# Redesigning an antibody against a putative transcriptional regulator from Paenibacillus

The target is a putative transcriptional regulator from Paenibacillus, possibly one domain of it: MELTVRIRLKDILQERNMSQHQLAKLTDLRPSTISDLCKPTISRVYLSTIAVICGALNISVNDLIVMEPPIPS

The starting antibody, with VH (H:) and VL (L:) each numbered sequentially from its first residue: VH: QVQLVQSGAEVKKPGSSVKVSCKASGYTISKRFLHWVRQAPGQGLEWIGWIGAGEDATEYNEKFKGKATITADESTNTAYMELSSLRSEDTAVYYCARTSPFILFAYWGQGTLVTVSS VL: DIQMTQSPSTLSASVGDRVTITCRSSQSFPNSNSKILLEWYQQKPGKAPKLLIYKASILQSGVPARFSGSGSGTEFTLTISSLQPDDFATYYCFQIGDSDDTFGQGTKVEVK

A model of the two together, with the target as the first chain:
């Protein structure tokens, strides 16, 4: 079984009923940065971008970035 | 040090337009969101709209669509807000303000009084 | 459309008083969002507003500890535990929306 890493940002925004524009304003990131992170084809992200998104949403890195399939803790 | 310095006070006649400038220093204006906010005499604060980081994207309060136009010029590091079809109700102090992470209005310009009178 | 209603509109107080200002949103956000979208600002006559609190309860650097914020959902409170002479000002709440970011109408705190 192949292990992959997925960014859950699109899921989190849907769960919170929060728009990409709201997040862009809250993080002071470009709207295109947010929309790219919501695409299934995303393959790179800066650590600083992870930090500001997690800080803005009051979530942990583990809430945002997950292994598929999940790794037992 | 981040600073926002706005153009001077304006006196305008009804039906005319005004363009207020906001010159940024201490950062590159296209790299952060910049907002415009107004305050009529003796009244509260009212959000007008913003211009987005690096994309020239704009968003306006519904009240100001077709009324306000927000632009930026990276070569002079200056943002502009233009109001058209001025009415006496547009008399206000107009502020520019820059975001920081988590904070929409982290840095403010000094304000520009626009007076619309016949 | 989000409307933010502050109460009271004007508050007369003396130095040393505990002051409470309430801000009420016309629209509920999910609890996980309500705090992160709420800010408080202070404004003195002839000056631009100054940020006091973001994410409903986090004090901005340099803001005195007598200021505190709380609340969630549709109701948020700014409290000044012991009013000082520098605190006579107008206070605004602000909610980050999608295209309907909005300020409350303001609460003027004035000398009794």
């Amino acid at each position: 079984m192949e292990l992959t890493v997925r960014i859950r940002l699109k899921d989190i925004l849907q769960e919170r009923n929060m728009s990409q524009h709201q997040l862009a304003k809250l993080t002071d990131l470009r709207p295109s940065t947010i929309s790219d992170l919501c695409k299934p084809t995303i393959s790179r992200v800066y650590l600083s971008t992870i930090a500001v998104i997690c800080g803005a949403l009051n979530i942990s890195v583990n809430d945002l970035i997950v292994m598929e399939p999940p790794i037992p803790s | 040090q981040v600073q926002l310095v706005q153009s001077g006070a304006e006196v305008k006649k009804p039906g005319s337009s005004v363009k207020v400038s906001c010159k940024a220093s201490g950062y590159t204006i296209s790299k952060r969101f910049l907002h415009w906010v107004r305050q009529a005499p003796g009244q509260g604060l009212e959000w007008i709209g913003w211009i987005g980081a690096g994309e020239d994207a704009t968003e306006y309060n519904e009240k100001f669509k077709g009324k306000a136009t927000i632009t930026a010029d990276e070569s002079t590091n200056t943002a502009y807000m233009e109001l058209s079809s001025l009415r006496s109700e547009d008399t206000a102090v107009y502020y520019c303000a820059r975001t920081s992470p988590f904070i929409l209005f982290a840095y403010w310009g000094q304000g520009t009084l626009v007076t619309v009178s016949s | 459309d989000i409307q933010m209603t502050q109460s009271p509109s004007t508050l007369s107080a003396s130095v040393g008083d505990r002051v409470t200002i309430t801000c009420r949103s016309s629209q509920s956000f999910p609890n996980s969002n309500s705090k992160i979208l709420l800010e408080w600002y202070q404004q003195k006559p002839g000056k631009a507003p100054k940020l006091l609190i973001y994410k409903a309860s986090i004090l901005q650097s340099g803001v005195p500890a007598r200021f505190s914020g709380s609340g969630s959902g549709t109701e948020f409170t700014l409290t000044i535990s012991s009013l000082q002479p520098d605190d006579f000002a107008t206070y605004y709440c602000f909610q980050i929306g999608d295209s309907d970011d909005t300020f409350g109408q303001g609460t003027k705190v004035e000398v009794k």

Every structure here, and every verdict of better, worse or unchanged, is a computed estimate; nothing was measured.

## Trial 1: L:K55H

L:K55 sits in CDR-L2. In the starting design, the first baseline, its side chain hydrogen-bonded to the target's N58 and to the backbone of G55, and it rested against A56. The change was to histidine. With L:K55H in place, the target was predicted to be engaged worse than by the baseline, so lysine stayed. The model could not place H55 with confidence, so its contacts are unknown. Histidine is shorter and usually uncharged, which may have cost it the lysine's polar contacts.

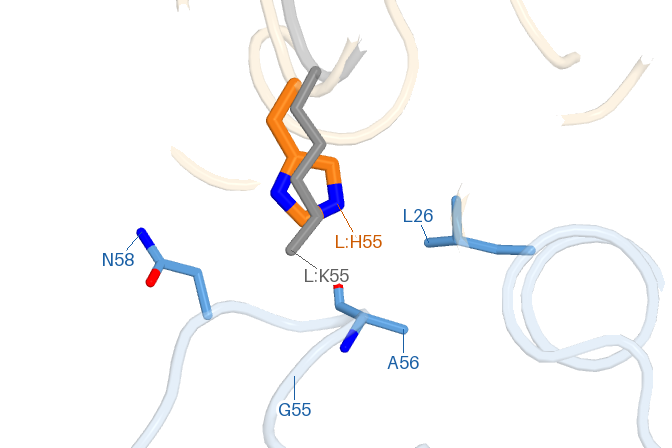
L:K55H, with the target's L26, G55, A56 and N58; the old side chain is gray, the new one orange and the target's residues blue. Each close-up shows one of several predicted models, with close polar atoms joined by dashes; only those that persist from model to model count as bonds in the text.

## Trial 2: L:P30I/S32G/D101F

Three light-chain changes came together. P30 and S32, in CDR-L1, made only marginal contact with the target's R16. D101, in CDR-L3, formed a salt bridge with the target's K25. Let's talk about L:P30I/S32G/D101F: the prediction was that it hurt binding badly, and the baseline was kept. None of the new side chains was placed reliably. Phenylalanine carries no charge to pair with K25, a likely part of the problem, but the trial cannot divide the loss among the three.

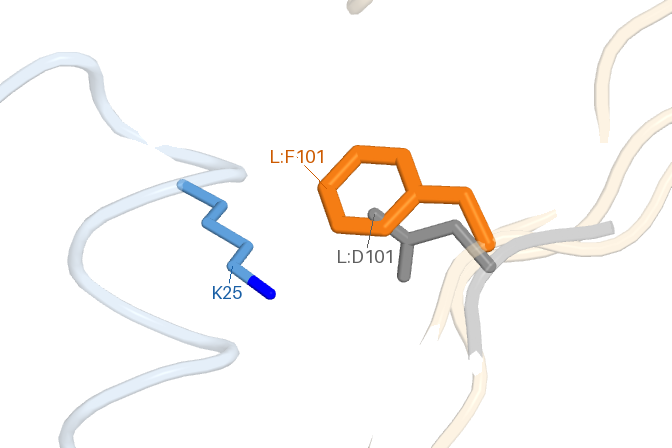
L:D101F, with the target's K25.

## Trial 3: H:F102V

H:F102 lies in CDR-H3. Its backbone hydrogen-bonded with the backbone of the target's L26, while its ring lay against V52, G55 and A56. Valine took its place. H:F102V on the target: a probable impairment, by prediction, and phenylalanine remained. The pose of V102 was too uncertain to read contacts from. Valine is smaller and has no ring, so it probably covered less of that surface.

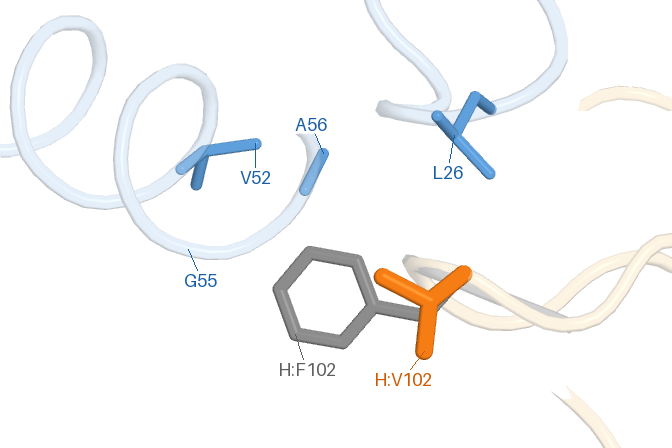
H:F102V, with the target's L26, V52, G55 and A56.

## Trial 4: H:F102H, L:N33F/I96L

This trial changed H:F102 again, now to histidine, along with two light-chain residues. L:N33, in CDR-L1, used its side chain to hydrogen-bond to the backbone of the target's R16 and also touched R16 and M18. L:I96, in CDR-L3, made slight contact with Q22, K25 and L26. With all three changes in place, the target was predicted to be engaged far worse than by the baseline, which stood. No new side chain had a trustworthy position. Histidine is aromatic but more polar than phenylalanine, perhaps a poor match for V52 and A56; how much each change contributed is unknown.

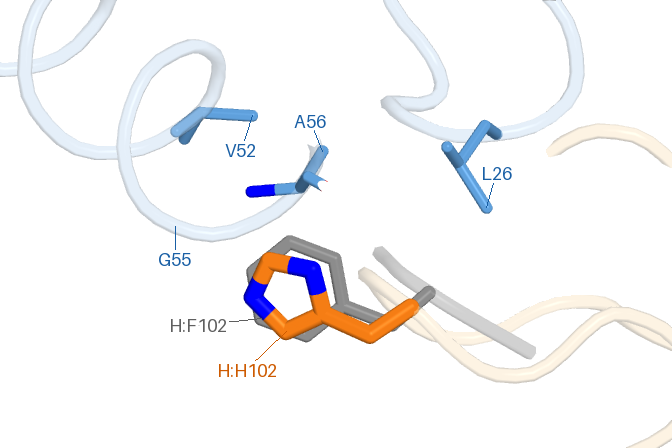
H:F102H, with the target's L26, V52, G55 and A56.

## Trial 5: L:S32E

L:S32 was changed alone this time, to glutamate. The serine had only grazed the target's R16. Let's talk about L:S32E: it was predicted to leave binding about the same, and serine was retained. E32 also made no more than light contact with R16. Opposite charges could in principle attract here, but no salt bridge appeared in the model, which fits the flat result.

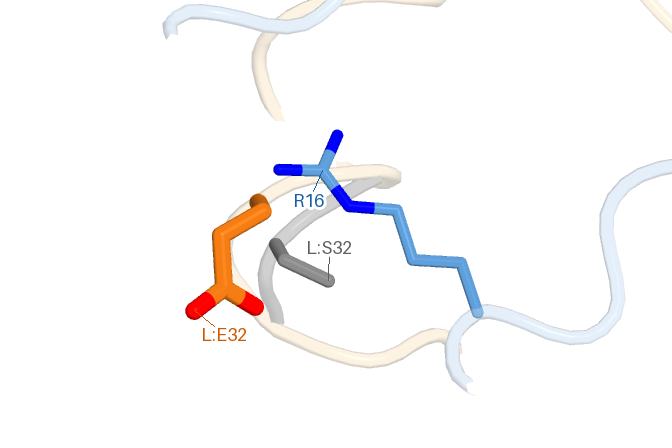
L:S32E, with the target's R16.

## Trial 6: H:W50V, L:N33Q/G97D

H:W50, in CDR-H2, lay against the target's K25. L:N33 held the R16 backbone and touched R16 and M18, as before. L:G97, in CDR-L3, gave a backbone hydrogen bond to K25. The three became valine, glutamine and aspartate. H:W50V with L:N33Q/G97D on the target: a probable impairment, and a large one in the prediction. The baseline did not move. The new residues could not be positioned with confidence. Valine offers K25 far less surface than tryptophan, a plausible contributor, though the three effects cannot be separated.

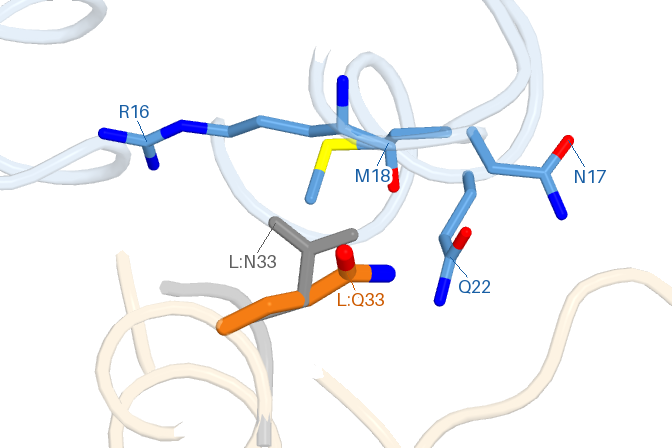
L:N33Q, with the target's R16, N17, M18 and Q22.

## Trial 7: L:N33T

Here L:N33 was changed by itself, to threonine. The asparagine's contacts were those already described: the backbone of R16, plus the side chains of R16 and M18. With L:N33T in place, the target was predicted to be engaged better than by the baseline, and T33 was carried forward.

T33 kept the side-chain hydrogen bond to the R16 backbone and the contact with M18, but no longer lay against R16. Nearby, L:I36 reached M18, and L:D98 gained S19 and a hydrogen bond to H21 while leaving Q22. On the heavy chain, P101 lost D28 and F102 lost V52. Threonine is compact yet still polar, which may be why the hydrogen bond survived.

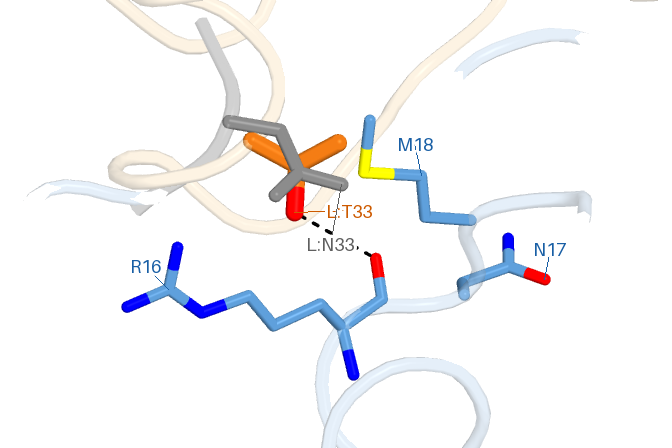
L:N33T, with the target's R16, N17 and M18.

## Trial 8: L:D101N

L:D101 still formed its salt bridge with the target's K25. Asparagine is nearly the same size but neutral. Let's talk about L:D101N: it was predicted to hurt binding, and aspartate stayed. N101 kept a hydrogen bond to K25, but the salt bridge was gone, as was L:D98's hydrogen bond to H21. Losing the negative charge opposite a lysine is the likely reason.

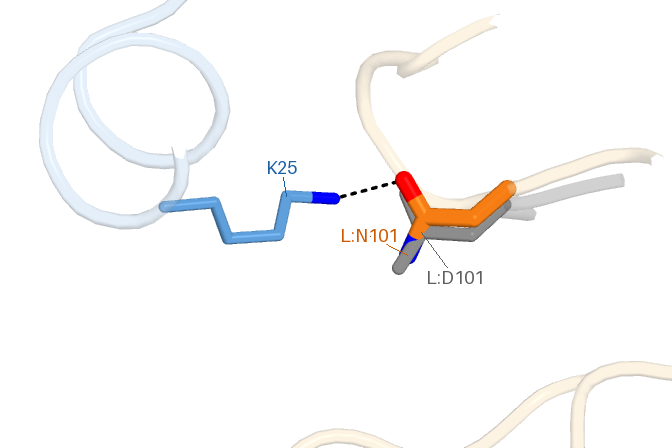
L:D101N, with the target's K25.

## Trial 9: H:P101I/F102L, L:S32P

In CDR-H3, H:P101 now made only faint contact with the target's L26, T27 and V52. H:F102 kept its backbone pairing with L26 and its packing on G55 and A56. L:S32 still grazed R16. They became isoleucine, leucine and proline. H:P101I/F102L with L:S32P on the target: a probable impairment, according to the model, so none was adopted.

I101 settled on V52 and P32 on R16. L102 kept the L26 backbone bond but touched A56 alone. Elsewhere, L:L37 gained Q22 and L:I96 gained L26, while L:I36 lost M18. Leucine lacks the flat ring of phenylalanine, which may explain the lost G55 contact; the overall result belongs to the set.

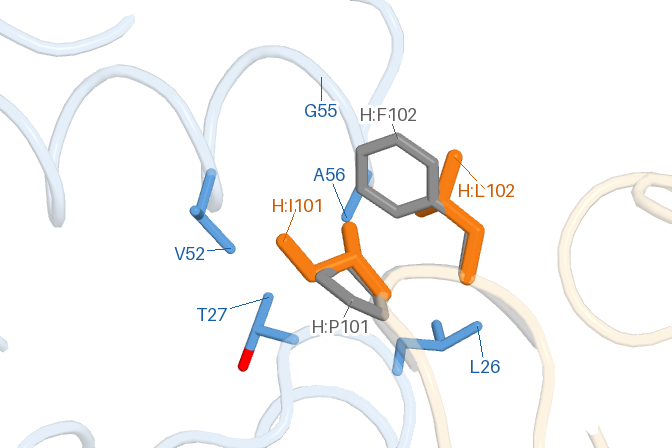
H:F102L and H:P101I, with the target's L26, T27, V52, G55 and A56.

## Trial 10: H:F33L

H:F33, in CDR-H1, touched four target residues, A24, K25, D28 and P31, and its backbone hydrogen-bonded to D28. Leucine replaced it. With H:F33L in place, the target was predicted to be engaged worse than by the baseline, and phenylalanine was kept. L33 rested on K25 alone, and the backbone bond to D28 disappeared. H:W50 gained P31, and H:T99 and H:P101 gained D28, but L:D98 lost H21. The smaller, ringless side chain probably could not span the same surface.

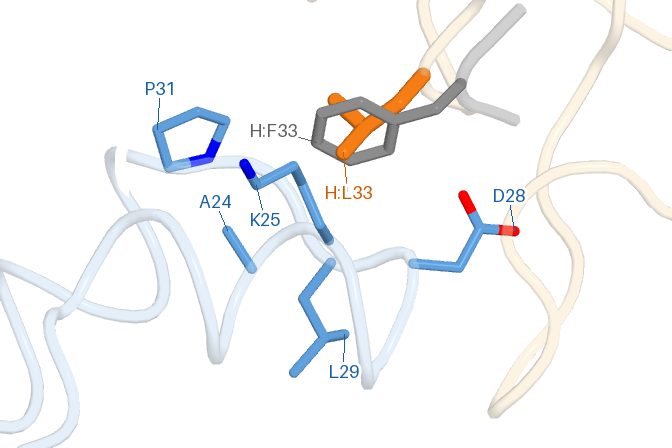
H:F33L, with the target's A24, K25, D28, L29 and P31.

## Trial 11: H:R32N/F33D, L:I36L

H:R32, in CDR-H1, made a salt bridge to the target's D28 and lay against it. H:F33 had the contacts just described. L:I36, in CDR-L1, rested on M18, L26 and L57. The changes were to asparagine, aspartate and leucine. Let's talk about H:R32N/F33D with L:I36L: together they were predicted to hurt binding, and the baseline was unchanged.

N32 still hydrogen-bonded to D28 and touched it. D33 kept its backbone bond to D28 but lost all the packing, and L36 shifted to L57 and N58. L:I96 and L:D101 gained packing on K25, while H:E55 lost a hydrogen bond to S32. D33 placed a negative charge near the negative D28, a probable source of repulsion, though its share of the loss is not isolated.

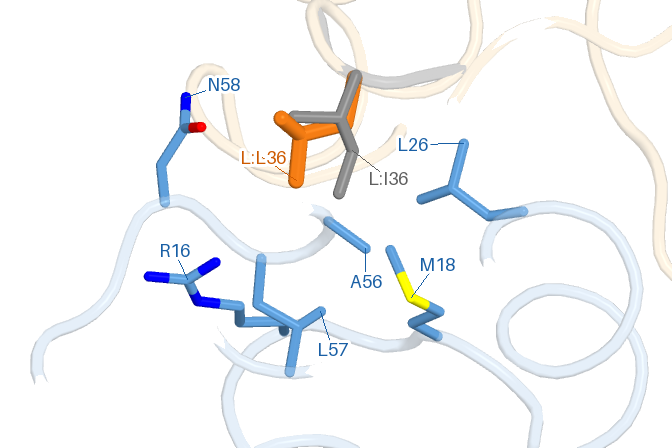
L:I36L, with the target's R16, M18, L26, A56, L57 and N58.

## Trial 12: L:L37S

L:L37, in CDR-L1, had slight contact with the target's M18 and Q22. It was changed to serine. L:L37S on the target: a probable impairment, and a large one in the prediction, so leucine stayed. S37 could not be placed confidently. A small polar residue had replaced a greasy one, but such light contacts do not explain so large a loss.

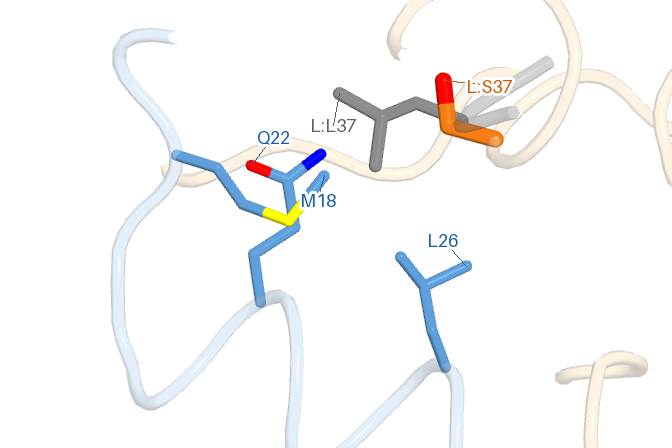
L:L37S, with the target's M18, Q22 and L26.

## Trial 13: H:G52Y

H:G52, in CDR-H2, had no steady contact with the target. Tyrosine was put there. With H:G52Y in place, the target was predicted to be engaged better than by the baseline, and Y52 joined T33 in the new one. Y52 lay against R30 and P31. H:E55 gained a salt bridge with R30, H:W50 gained H21 and H:P101 gained D28. In exchange, H:R32 and H:F33 lost packing on D28, and F33 its backbone bond there. A large aromatic side chain probably covered surface that glycine, with no side chain, had left open.

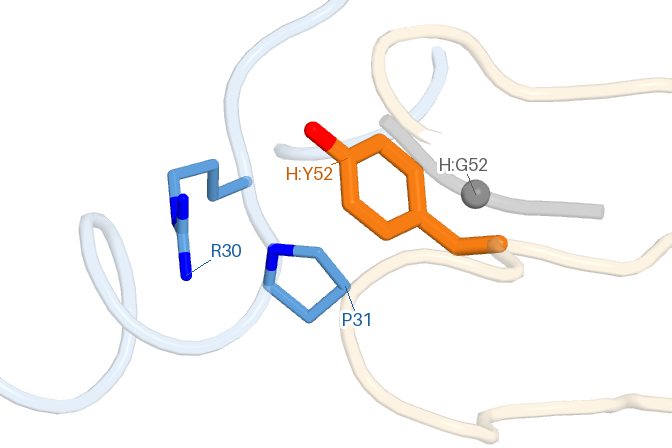
H:G52Y, with the target's R30 and P31.

## Trial 14: H:R32H/E55D, L:I36L

H:R32 now held D28 by its salt bridge alone. H:E55 lay against the target's R30 and S32, formed a salt bridge with R30, and hydrogen-bonded to both the side chain and backbone of S32. L:I36 again rested on M18, L26 and L57. The replacements were histidine, aspartate and leucine. Let's talk about H:R32H/E55D with L:I36L: the trio was predicted to help binding, and all three were carried forward.

H32 hydrogen-bonded to D28 and packed there. D55 kept everything except the packing on S32. L36 touched L57 and N58. H:F33 regained its packing and backbone bond at D28, and H:Y52 added L29; H:T99 lost its bond to D28 and L:T33 its contact with M18. Aspartate keeps glutamate's charge, which fits the surviving salt bridge, but the gain cannot be credited to any one change.

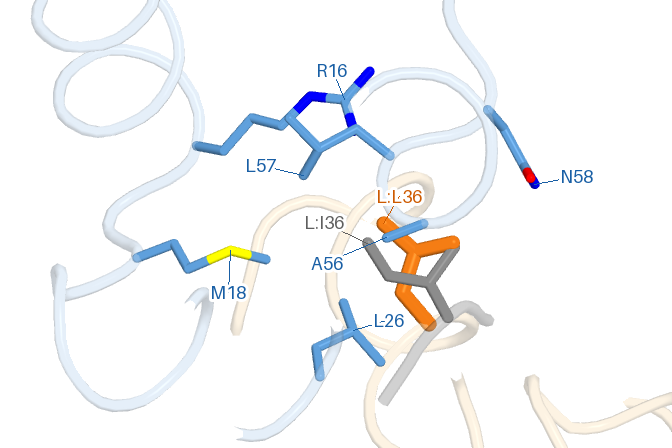
L:I36L, with the target's R16, M18, L26, A56, L57 and N58.

## Trial 15: H:F102Y

H:F102 again packed on V52, G55 and A56, with its backbone bonded to that of L26. Tyrosine adds a hydroxyl to the same ring. H:F102Y on the target: a probable wash, in the model's estimate, and phenylalanine was kept. Y102 reproduced every one of those contacts. L:L36 gained A56, while L:F29 lost N17 and L:K55 lost a hydrogen bond to the A56 backbone. The shared aromatic ring likely accounts for the similarity.

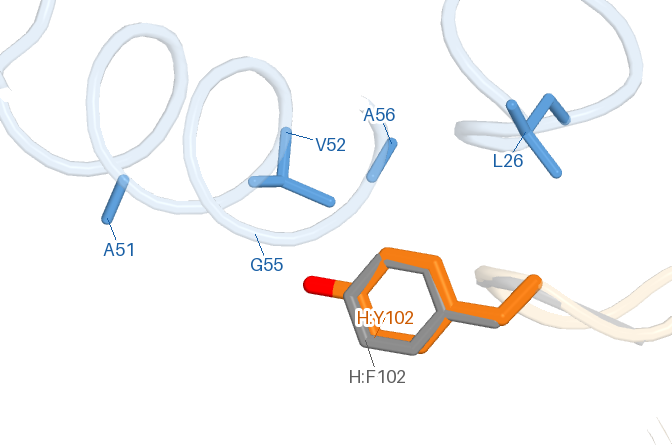
H:F102Y, with the target's L26, A51, V52, G55 and A56.

## Trial 16: H:F33Q

H:F33 was once more in contact with A24, K25, D28 and P31, with its backbone bonded to D28. Glutamine replaced it. With H:F33Q in place, the target was predicted to be engaged worse than by the baseline, and the change was dropped. Q33's side chain hydrogen-bonded to the A24 backbone, and its own backbone kept D28, but it packed on K25 alone. H:W50 gained P31, L:I96 gained K25 and L:D98 gained H21; L:F29 lost N17 and L:T33 lost R16. The new hydrogen bond probably did not make up for the lost aromatic surface.

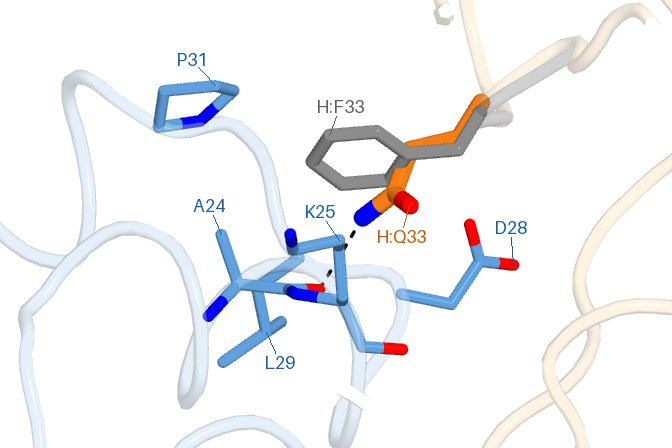
H:F33Q, with the target's A24, K25, D28, L29 and P31.

## The best design

The overall best was the design from trial 14, carrying H:R32H, H:G52Y, H:E55D, L:N33T and L:I36L. It was predicted to bind far better than the start: VH: QVQLVQSGAEVKKPGSSVKVSCKASGYTISKHFLHWVRQAPGQGLEWIGWIYAGDDATEYNEKFKGKATITADESTNTAYMELSSLRSEDTAVYYCARTSPFILFAYWGQGTLVTVSS VL: DIQMTQSPSTLSASVGDRVTITCRSSQSFPNSTSKLLLEWYQQKPGKAPKLLIYKASILQSGVPARFSGSGSGTEFTLTISSLQPDDFATYYCFQIGDSDDTFGQGTKVEVK

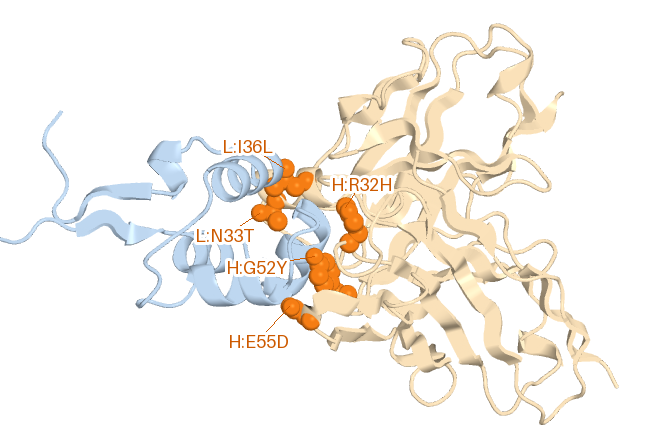
The whole final complex, with the target in pale blue, the binder in pale orange and the side chains that differ from the start as orange spheres.

## What this target wants from a binder

The predictions favor aromatic side chains at two heavy-chain positions. At H:33, phenylalanine spans A24, K25, D28 and P31; leucine and glutamine each did worse alone, and aspartate failed in a group. At H:102, a phenylalanine or tyrosine ring suits V52, G55 and A56. Valine was worse alone, while histidine and leucine lost only in company. Tyrosine at H:52 is also favored, over R30 and P31.

Charge matters around K25 and R30. L:D101 should stay negative, since even neutral asparagine was predicted to be worse. An acid at H:55 can pair with R30, though aspartate's advantage over glutamate is unproven. Near D28, a second negative charge looks risky, on the evidence of one grouped trial.

On the light chain, the predictions favor lysine at 55, threonine at 33 and leucine at 37, the last for reasons the contacts leave unclear. L:32 tolerated glutamate without benefit. Leucine at L:36 appeared in one losing group and one winning group, so its own effect, like that of histidine at H:32, remains open.